# Nanobody Edits on a Sigma Factor Helical Domain

## The chemical problem

The target was the region 4 type 2 domain of a sigma-70 family RNA polymerase factor from Mycobacteriaceae. Sigma factors guide RNA polymerase to promoters. The binder was a nanobody, a single antibody domain that meets its target mainly through three loops, CDR1 to CDR3.

Target sequence: MSAFDDAALRYEAALRRLPDAHSLALRLRGAGVADEVICQYLQIEPEGLDSVLELARQKLDAELQKFPKP

Starting nanobody sequence: QVQLVESGGGLVQAGGSLRLSCAASGITIELYAMAWYRQDPGKQRALVARIDIGGSTTYDDSVKGRFTISRDNAKNTVHLQMNSLKPEDTAVYYCNAEDIFTKQNYWGQGTQVTVSS

Predicted complex (target, then binder):
Amino acid sequence: MSAFDDAALRYEAALRRLPDAHSLALRLRGAGVADEVICQYLQIEPEGLDSVLELARQKLDAELQKFPKP
Amino acid sequence: QVQLVESGGGLVQAGGSLRLSCAASGITIELYAMAWYRQDPGKQRALVARIDIGGSTTYDDSVKGRFTISRDNAKNTVHLQMNSLKPEDTAVYYCNAEDIFTKQNYWGQGTQVTVSS
């Protein structure tokens, strides 16, 4: 298992522990989806996207710290 | 507190080699695109090499075949192997980390590389 596969497993496990909206925001941004489309899926105003992503990223970091690095 | 610390710079003769290292703390680099930039006095920082989270690399045309970027997520480090150095490579080299989700960027303090003819 490569270091990238181990990182993907940690990342997926951490995402599954987040609220669904935060997990969706991160998954869409990571897939390169345009911000306008992300806002449509989340049903939020464009001005709110950065705050949602920042909060979701902080929660992802907190969950990642619960997993040992590969 | 996020910190990127560069090392491995110095004075080297043309044709020589240097290996730059970037040690990260306060972040785990596995979800960051990592890059090396360089800056001549009075100019903007210019991309030298970039490595994405999947290991895909991009190089400025002037360094292709001579420089190699690599990442070690387990050690939380990034390296730039610089071979066949030229006086034109003289610059301050900066390590950069870009969060792939928020697009937040972090920068190191830089390390001087001087290539003498």
């Amino acid at each position: 298992m490569s270091a990238f596969d181990d990182a993907a497993l940690r990342y997926e496990a951490a995402l599954r522990r987040l609220p669904d909206a935060h997990s969706l925001a991160l998954r869409l941004r990571g897939a390169g989806v345009a911000d306008e489309v992300i806002c449509q899926y989340l049903q939020i105003e464009p001005e709110g996207l950065d705050s949602v992503l920042e909060l979701a990223r902080q929660k992802l970091d907190a969950e990642l710290q619960k997993f040992p690095k590969p | 507190q996020v910190q990127l610390v560069e090392s491995g710079g110095g004075l080297v003769q043309a044709g020589g080699s240097l290996r730059l290292s970037c040690a990260a703390s306060g972040i785990t680099i596995e979800l960051y695109a990592m890059a090396w930039y360089r800056q001549d006095p009075g100019k903007q920082r210019a991309l030298v090499a970039r490595i994405d989270i999947g290991g895909s690399t991009t190089y400025d045309d002037s360094v292709k075949g001579r420089f190699t970027i690599s990442r070690d997520n387990a050690k939380n480090t990034v390296h730039l192997q610089m071979n066949s150095l030229k006086p034109e490579d003289t610059a301050v080299y900066y390590c950069n980390a870009e969060d792939i989700f928020t697009k937040q960027n972090y920068w190191g303090q830089g390390t001087q590389v001087t290539v003498s003819s």

Numbering runs sequentially along each chain, so it does not follow an antibody scheme.

The site on the target was mostly helical and chemically mixed. Phe4, Ala7, Tyr11, Leu26, Leu53, Leu60 and Leu64 offered nonpolar or aromatic surface. Among them stood the positive charges of Arg10, Arg29 and Arg57, with the acids Asp35, Glu54 and Asp61 nearby. A binder had to cover greasy patches while giving the arginines suitable partners.

In the starting model, the binder's Phe101 in CDR3 lay across Tyr11, Leu26, Arg57 and Leu60, and its backbone hydrogen-bonded to Arg29. Binder Asp99 formed a salt bridge with Arg57, and binder Glu30 formed one with Arg10. Leu31 touched Tyr11, and framework Arg71 rested against Phe4.

Both the structures and the verdicts below are a prediction model's reading of the interface; nothing here was measured at the bench.

## Thr102 to Ala

This edit shortened a CDR3 side chain, and its predicted effect was negative. In the starting design, Thr102 lay against target Arg57. The model gave no trustworthy placement for Ala102, so its new contacts could not be read. The smaller side chain probably had less to offer Arg57. The starting design remained the incumbent.

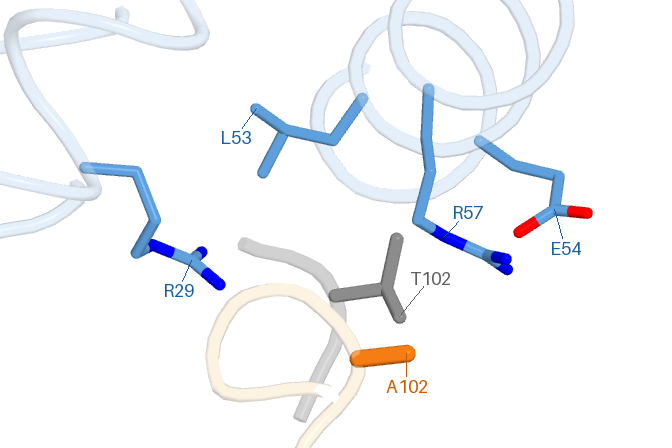
Thr102 to Ala, with the old side chain in gray, the new one in orange and target residues Arg29, Leu53, Glu54 and Arg57 in blue. In every panel, a dashed line is a polar contact in that particular model; the description keeps to bonds found in a majority of the models.

## Tyr32 to Trp with Ile100 to Val

This variant joined a CDR1 edit to a CDR3 edit, and predicted binding was reduced. Beforehand, Tyr32 had only a slight contact with target Arg57, and Ile100 a slight one with Arg29. Neither new residue was placed reliably. Such thin contacts did not explain the loss, and the pairing left open which edit was responsible. Neither was kept.

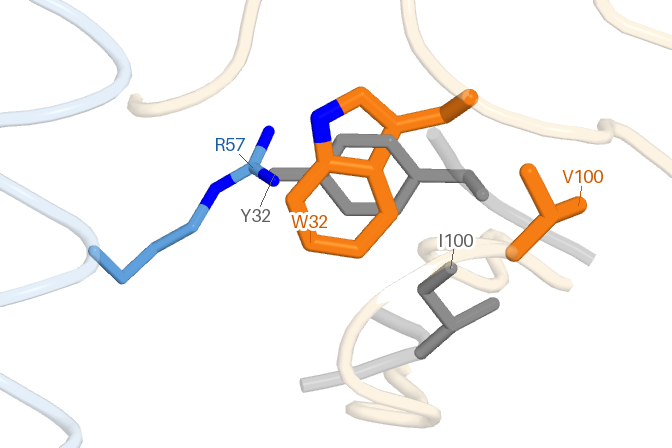
Tyr32 to Trp and Ile100 to Val, drawn with target residue Arg57.

## Glu30 to Asn

Here a charged CDR1 residue became a neutral one, and the variant was less likely to bind, by the model. Glu30 had formed a salt bridge with target Arg10. Asn carries no charge and could not replace that bridge, which probably contributed to the drop, although its own position was uncertain. Glu30 stayed in the incumbent.

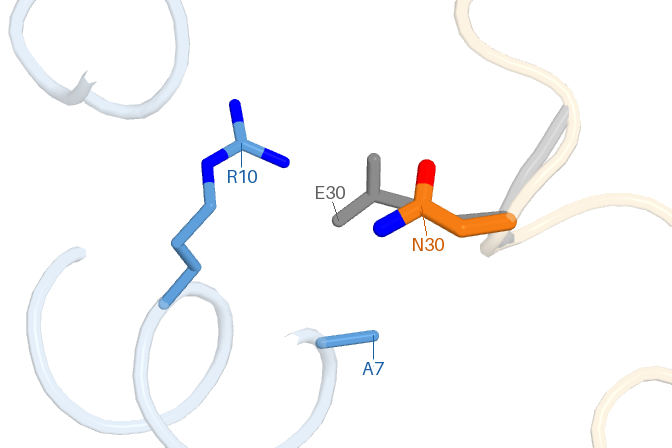
Glu30 to Asn, laid onto the earlier design's pose, with target residues Ala7 and Arg10.

## Thr102 to Leu

This edit was predicted to stabilize the complex, a plain improvement. Thr102 had touched only Arg57 on the target; Leu102 reached Leu53, Glu54 and Arg57. The larger, nonpolar side chain likely suited the surface around Leu53. Elsewhere, binder Leu31 gained contact with Leu64, and Lys103 settled against Arg29 despite their like charges. Leu102 was carried forward, making this variant the new incumbent.

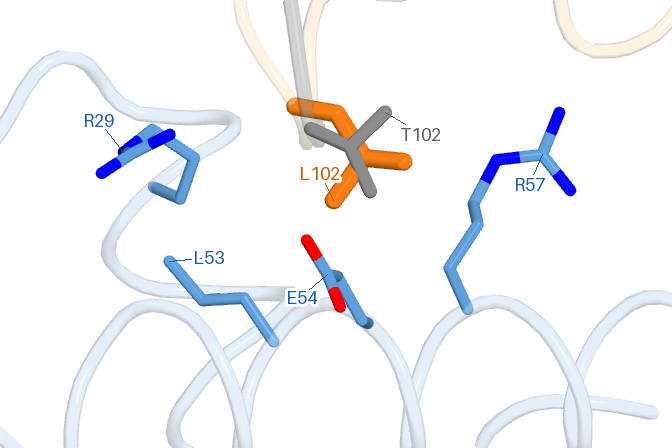
Thr102 to Leu, with target residues Arg29, Leu53, Glu54 and Arg57.

## Leu31 to Phe with Tyr32 to Glu

Two neighboring CDR1 residues changed together, and the edits were expected to hurt. In the incumbent, Leu31 covered Tyr11, Arg57, Leu60 and Leu64, while Tyr32 hydrogen-bonded to Arg57. Neither replacement had a dependable position. Glu might have seemed a fair partner for a positive arginine, so charge alone did not account for the result. The two effects could not be separated, and both edits were dropped.

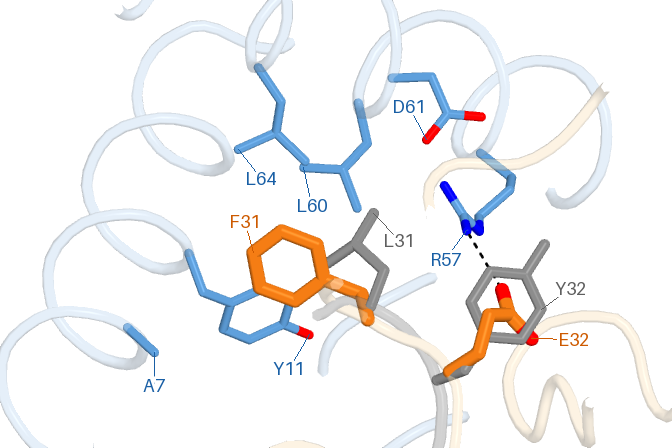
Leu31 to Phe and Tyr32 to Glu, with target residues Ala7, Tyr11, Arg57, Leu60, Asp61 and Leu64.

## Ile100 to Leu

This CDR3 edit exchanged one nonpolar side chain for another of equal size but different branching. Predicted binding was reduced. Ile100 had made only marginal contact with target Arg29 and Gly30, and Leu100 was not modelled with confidence. The contacts gave no clear reason for the loss. Ile100 was retained.

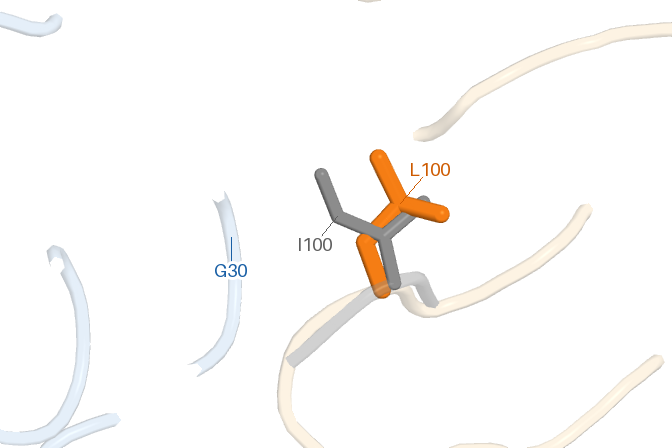
Ile100 to Leu, laid onto the earlier design's pose, with target residue Gly30.

## Leu102 to Arg

The edit placed a positive charge in CDR3, and its predicted effect was strongly negative. Leu102 had been resting on Leu53, Glu54 and Arg57. No reliable arrangement emerged for Arg102. It gave up a nonpolar side chain beside Leu53 and brought a like charge toward Arg57, a probable mismatch even with Glu54 nearby. The incumbent kept Leu102.

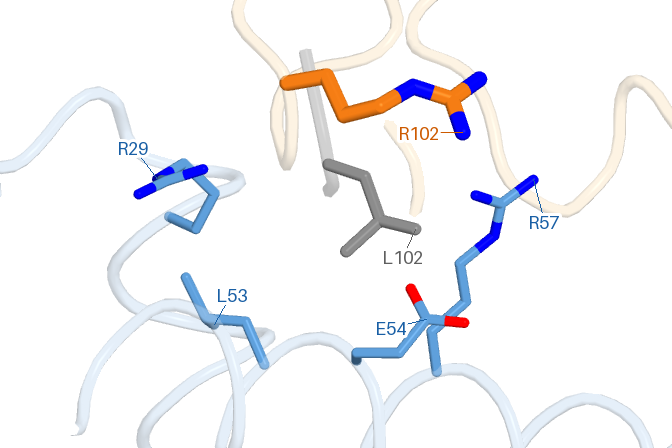
Leu102 to Arg, with target residues Arg29, Leu53, Glu54 and Arg57.

## Lys103 to His

This CDR3 variant was less likely to bind, by the model. Lys103 had lain along target Arg29, where two positive charges sat close together. Weakening that charge might have looked like a relief, yet the prediction went the other way. With His103 poorly resolved, the contacts did not explain why. Lys103 stayed for the time being.

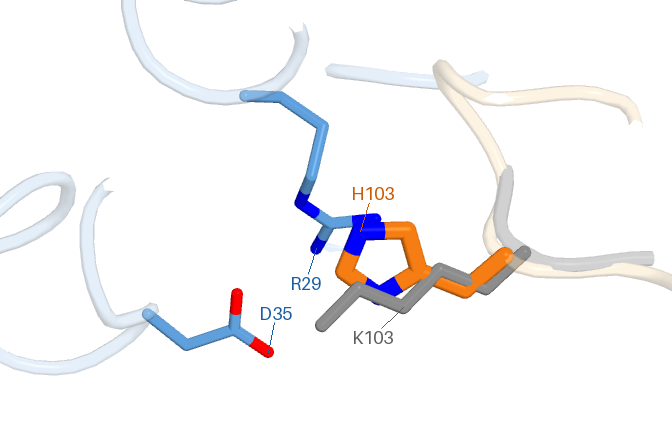
Lys103 to His, with target residues Arg29 and Asp35.

## Leu102 to Ile

Predicted binding was essentially unchanged by this edit. Ile102 touched the same target residues as Leu102 had: Leu53, Glu54 and Arg57. Both side chains are nonpolar and equal in size, which fits the near tie. Around them, binder Glu30 gained contact with Ala7, while Leu31 lost Leu60. The edit was not adopted, and the incumbent still carried Leu102.

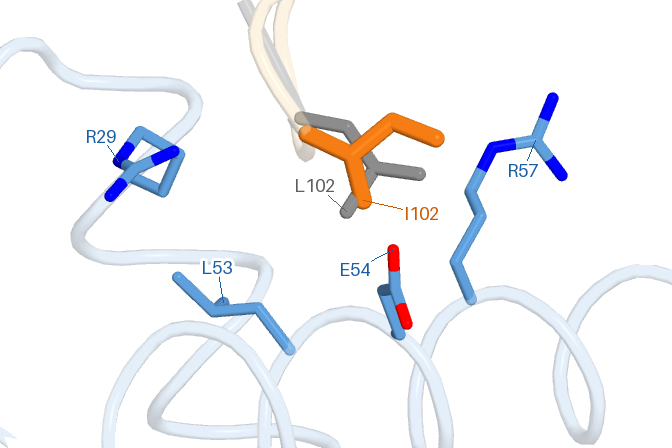
Leu102 to Ile, with target residues Arg29, Leu53, Glu54 and Arg57.

## Leu102 to Gln

A polar but uncharged side chain took the same CDR3 position, and the edit was predicted to destabilize the complex severely. The incumbent's Leu102 contacts with Leu53, Glu54 and Arg57 had no confident counterpart in the Gln102 model. Gln has the length to reach but is polar, probably a poor trade beside Leu53. The edit was set aside.

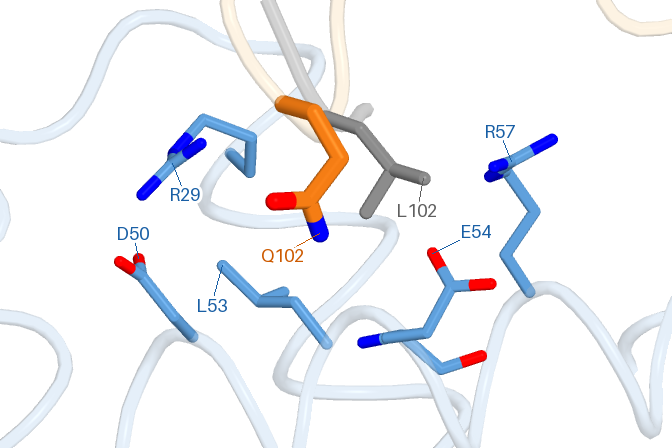
Leu102 to Gln, with target residues Arg29, Asp50, Leu53, Glu54 and Arg57.

## Ile100 to Lys

This edit put a positive charge at the center of CDR3 and was expected to hurt. Ile100 had only grazed Arg29 and Gly30 on the target. Lys100 was not placed convincingly, but adding positive charge near Arg29 was plausibly unfavorable. Ile100 remained.

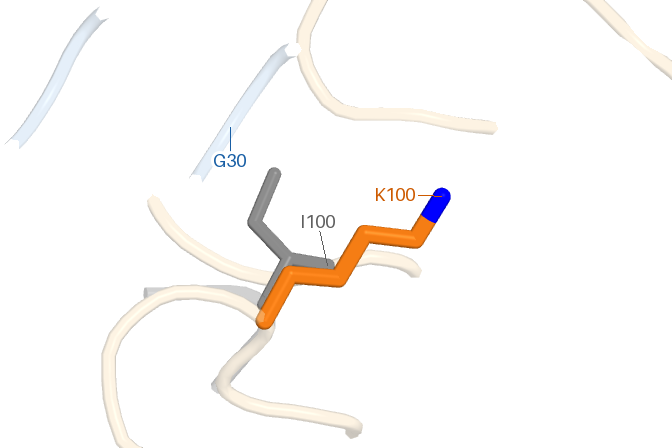
Ile100 to Lys, with target residue Gly30.

## Leu31 to Thr

The predicted effect of this CDR1 edit was positive, by a plain margin. Leu31 had covered Tyr11, Arg57, Leu60 and Leu64. Thr31 kept Leu64 and hydrogen-bonded to Arg57 through both its backbone and its side chain. Binder Ile53, in CDR2, now touched Tyr11. Exchanging some nonpolar contact for a polar partner to Arg57 may have paid off. Thr31 joined Leu102 in the new incumbent.

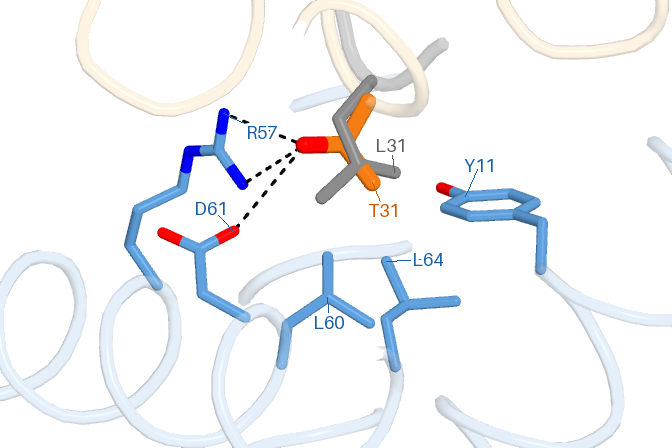
Leu31 to Thr, with target residues Tyr11, Arg57, Leu60, Asp61 and Leu64.

## Leu102 to Thr

This edit restored the original CDR3 residue alongside Thr31, and predicted binding was reduced. Leu102 had met Leu53, Glu54 and Arg57; Thr102 kept the last two but lost Leu53. The smaller, more polar side chain likely covered the nonpolar part of the site less well. The incumbent held on to Leu102.

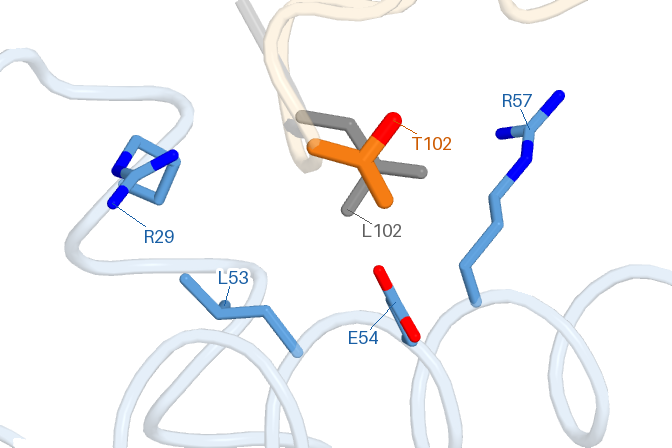
Leu102 to Thr, with target residues Arg29, Leu53, Glu54 and Arg57.

## Gly55 to Asp with Phe101 to Leu

One edit fell in CDR2 and the other in CDR3, and together they made the variant far less likely to bind, by the model. Gly55 had brushed against target Phe4. Phe101 had covered Tyr11, Leu26, Arg57 and Leu60, with a backbone hydrogen bond to Arg29. Neither new residue was positioned reliably. Losing the aromatic ring could have mattered, but the added Asp charge clouded the comparison. Both original residues stayed.

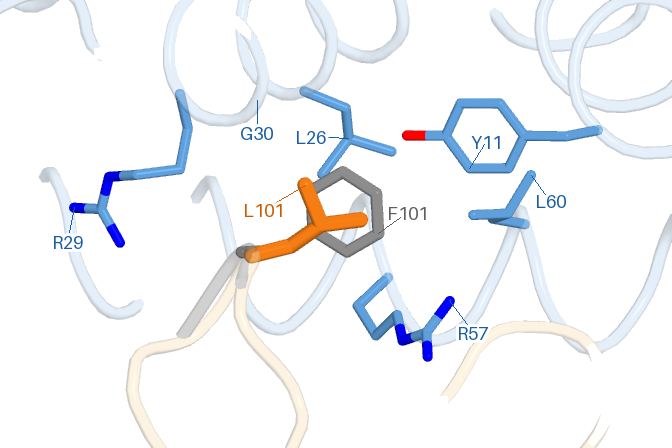
Phe101 to Leu, from the variant that also changed Gly55, with target residues Tyr11, Leu26, Arg29, Gly30, Arg57 and Leu60.

## Ile100 to Trp

A much larger aromatic side chain entered CDR3, and the predicted effect was strongly negative. Ile100 had rested on Gly30 of the target. The model was unsure where Trp100 would go. Its bulk may have been hard to accommodate, though the contacts could not confirm this. The incumbent was unchanged.

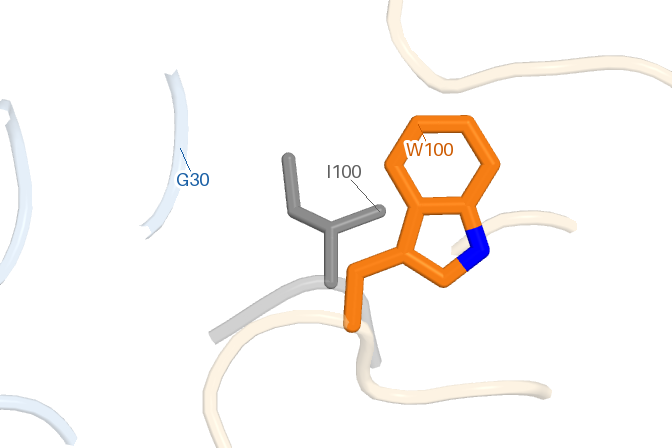
Ile100 to Trp, with target residue Gly30.

## Ile53 to Met with Lys103 to Arg

This variant combined a CDR2 edit with a CDR3 edit, and predicted binding was plainly improved. Met53 maintained the contact with Tyr11 that Ile53 had made. Arg103 still lay on Arg29, with the like charges close, but also formed a salt bridge with Asp35. That bridge is a reasonable candidate for the gain, though the edits were never separated. Framework Arg71 regained Phe4, while Thr31 lost its backbone hydrogen bond and its contact with Leu64. Both edits were carried into the new incumbent.

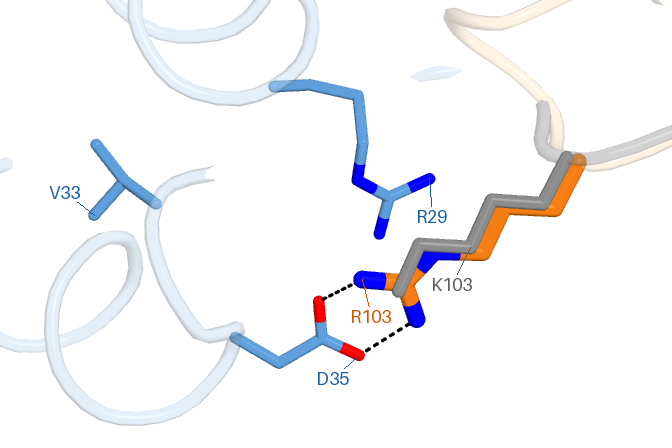
Lys103 to Arg, from the variant that also changed Ile53, with target residues Arg29, Val33 and Asp35.

## Tyr32 to Gln

This single CDR1 edit was predicted to destabilize the complex by a wide margin. Tyr32 had lain against target Arg57, whereas Gln32 made only a faint contact there. Losing the broad aromatic ring probably weakened the cover over Arg57. Tyr32 was kept.

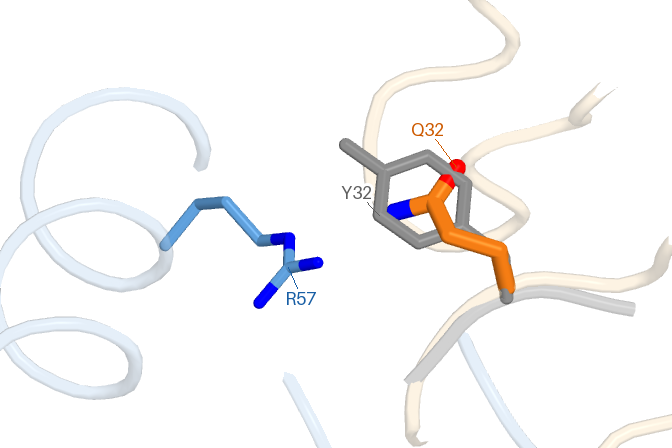
Tyr32 to Gln, with target residue Arg57.

## Phe101 to Glu

An acidic residue replaced the CDR3 aromatic, and the edit was expected to hurt badly. Phe101 had spanned Tyr11, Leu26, Arg57 and Leu60, with its backbone hydrogen-bonded to Arg29. Glu101 had no well-supported placement. Despite the nearby arginines, a charged side chain was likely a poor substitute among Tyr11, Leu26 and Leu60. The incumbent stood.

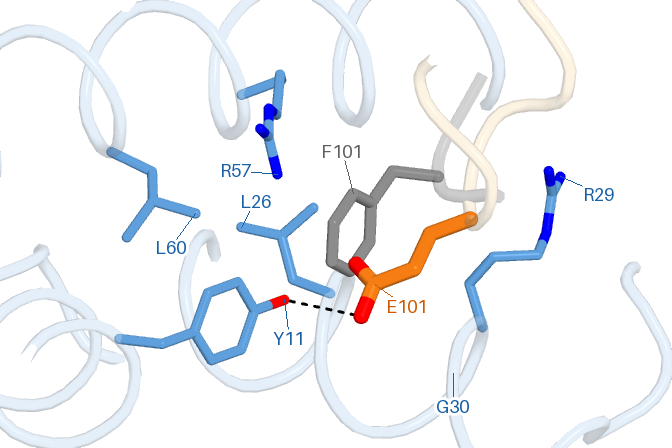
Phe101 to Glu, with target residues Tyr11, Leu26, Arg29, Gly30, Arg57 and Leu60.

## The resulting design

The best design overall was the one carrying Thr31, Met53, Leu102 and Arg103. Its predicted binding was far better than that of the starting nanobody, with moderate confidence in the modelled interface.

Final nanobody sequence: QVQLVESGGGLVQAGGSLRLSCAASGITIETYAMAWYRQDPGKQRALVARIDMGGSTTYDDSVKGRFTISRDNAKNTVHLQMNSLKPEDTAVYYCNAEDIFLRQNYWGQGTQVTVSS

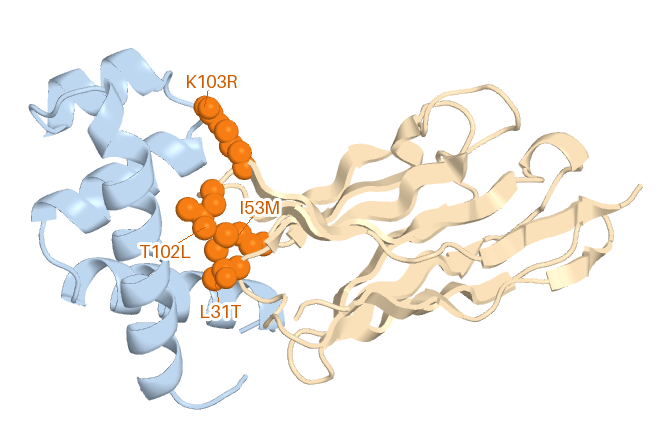
The whole final complex, with the target in pale blue, the binder in pale orange and the side chains that differ from the start as orange spheres.

## What this target wants from a binder

The predictions favor a nonpolar, aromatic anchor at binder position 101, spanning Tyr11, Leu26, Arg57 and Leu60. Glu was strongly disfavored there; Leu also fared badly, but only alongside a second edit. At 102, they favor a mid-sized nonpolar side chain over Leu53, Glu54 and Arg57. Leu and Ile were nearly equivalent, Ala and Thr were weaker, and Gln and Arg were much worse.

In CDR1, the predictions favor Glu at 30 to pair with Arg10, and Thr over Leu at 31, where it can hydrogen-bond to Arg57. Tyr at 32 is worth keeping: Gln alone cost a great deal, while the losses with Trp and Glu came in paired edits.

Arg at 103 can bridge to Asp35, and Met at 53 can touch Tyr11, but their shared gain cannot be divided. At 100, Ile is the safe choice, since Leu, Lys and especially Trp were predicted to do worse, for reasons the contacts only partly reveal. Asp99, which pairs with Arg57, was never varied, so its importance remains an expectation.

Above all, the predictions advise against putting polar or charged side chains at 101 or 102 merely because arginines are near. Charge appears more useful at the edges, where Glu30 and Arg103 each find an opposite partner.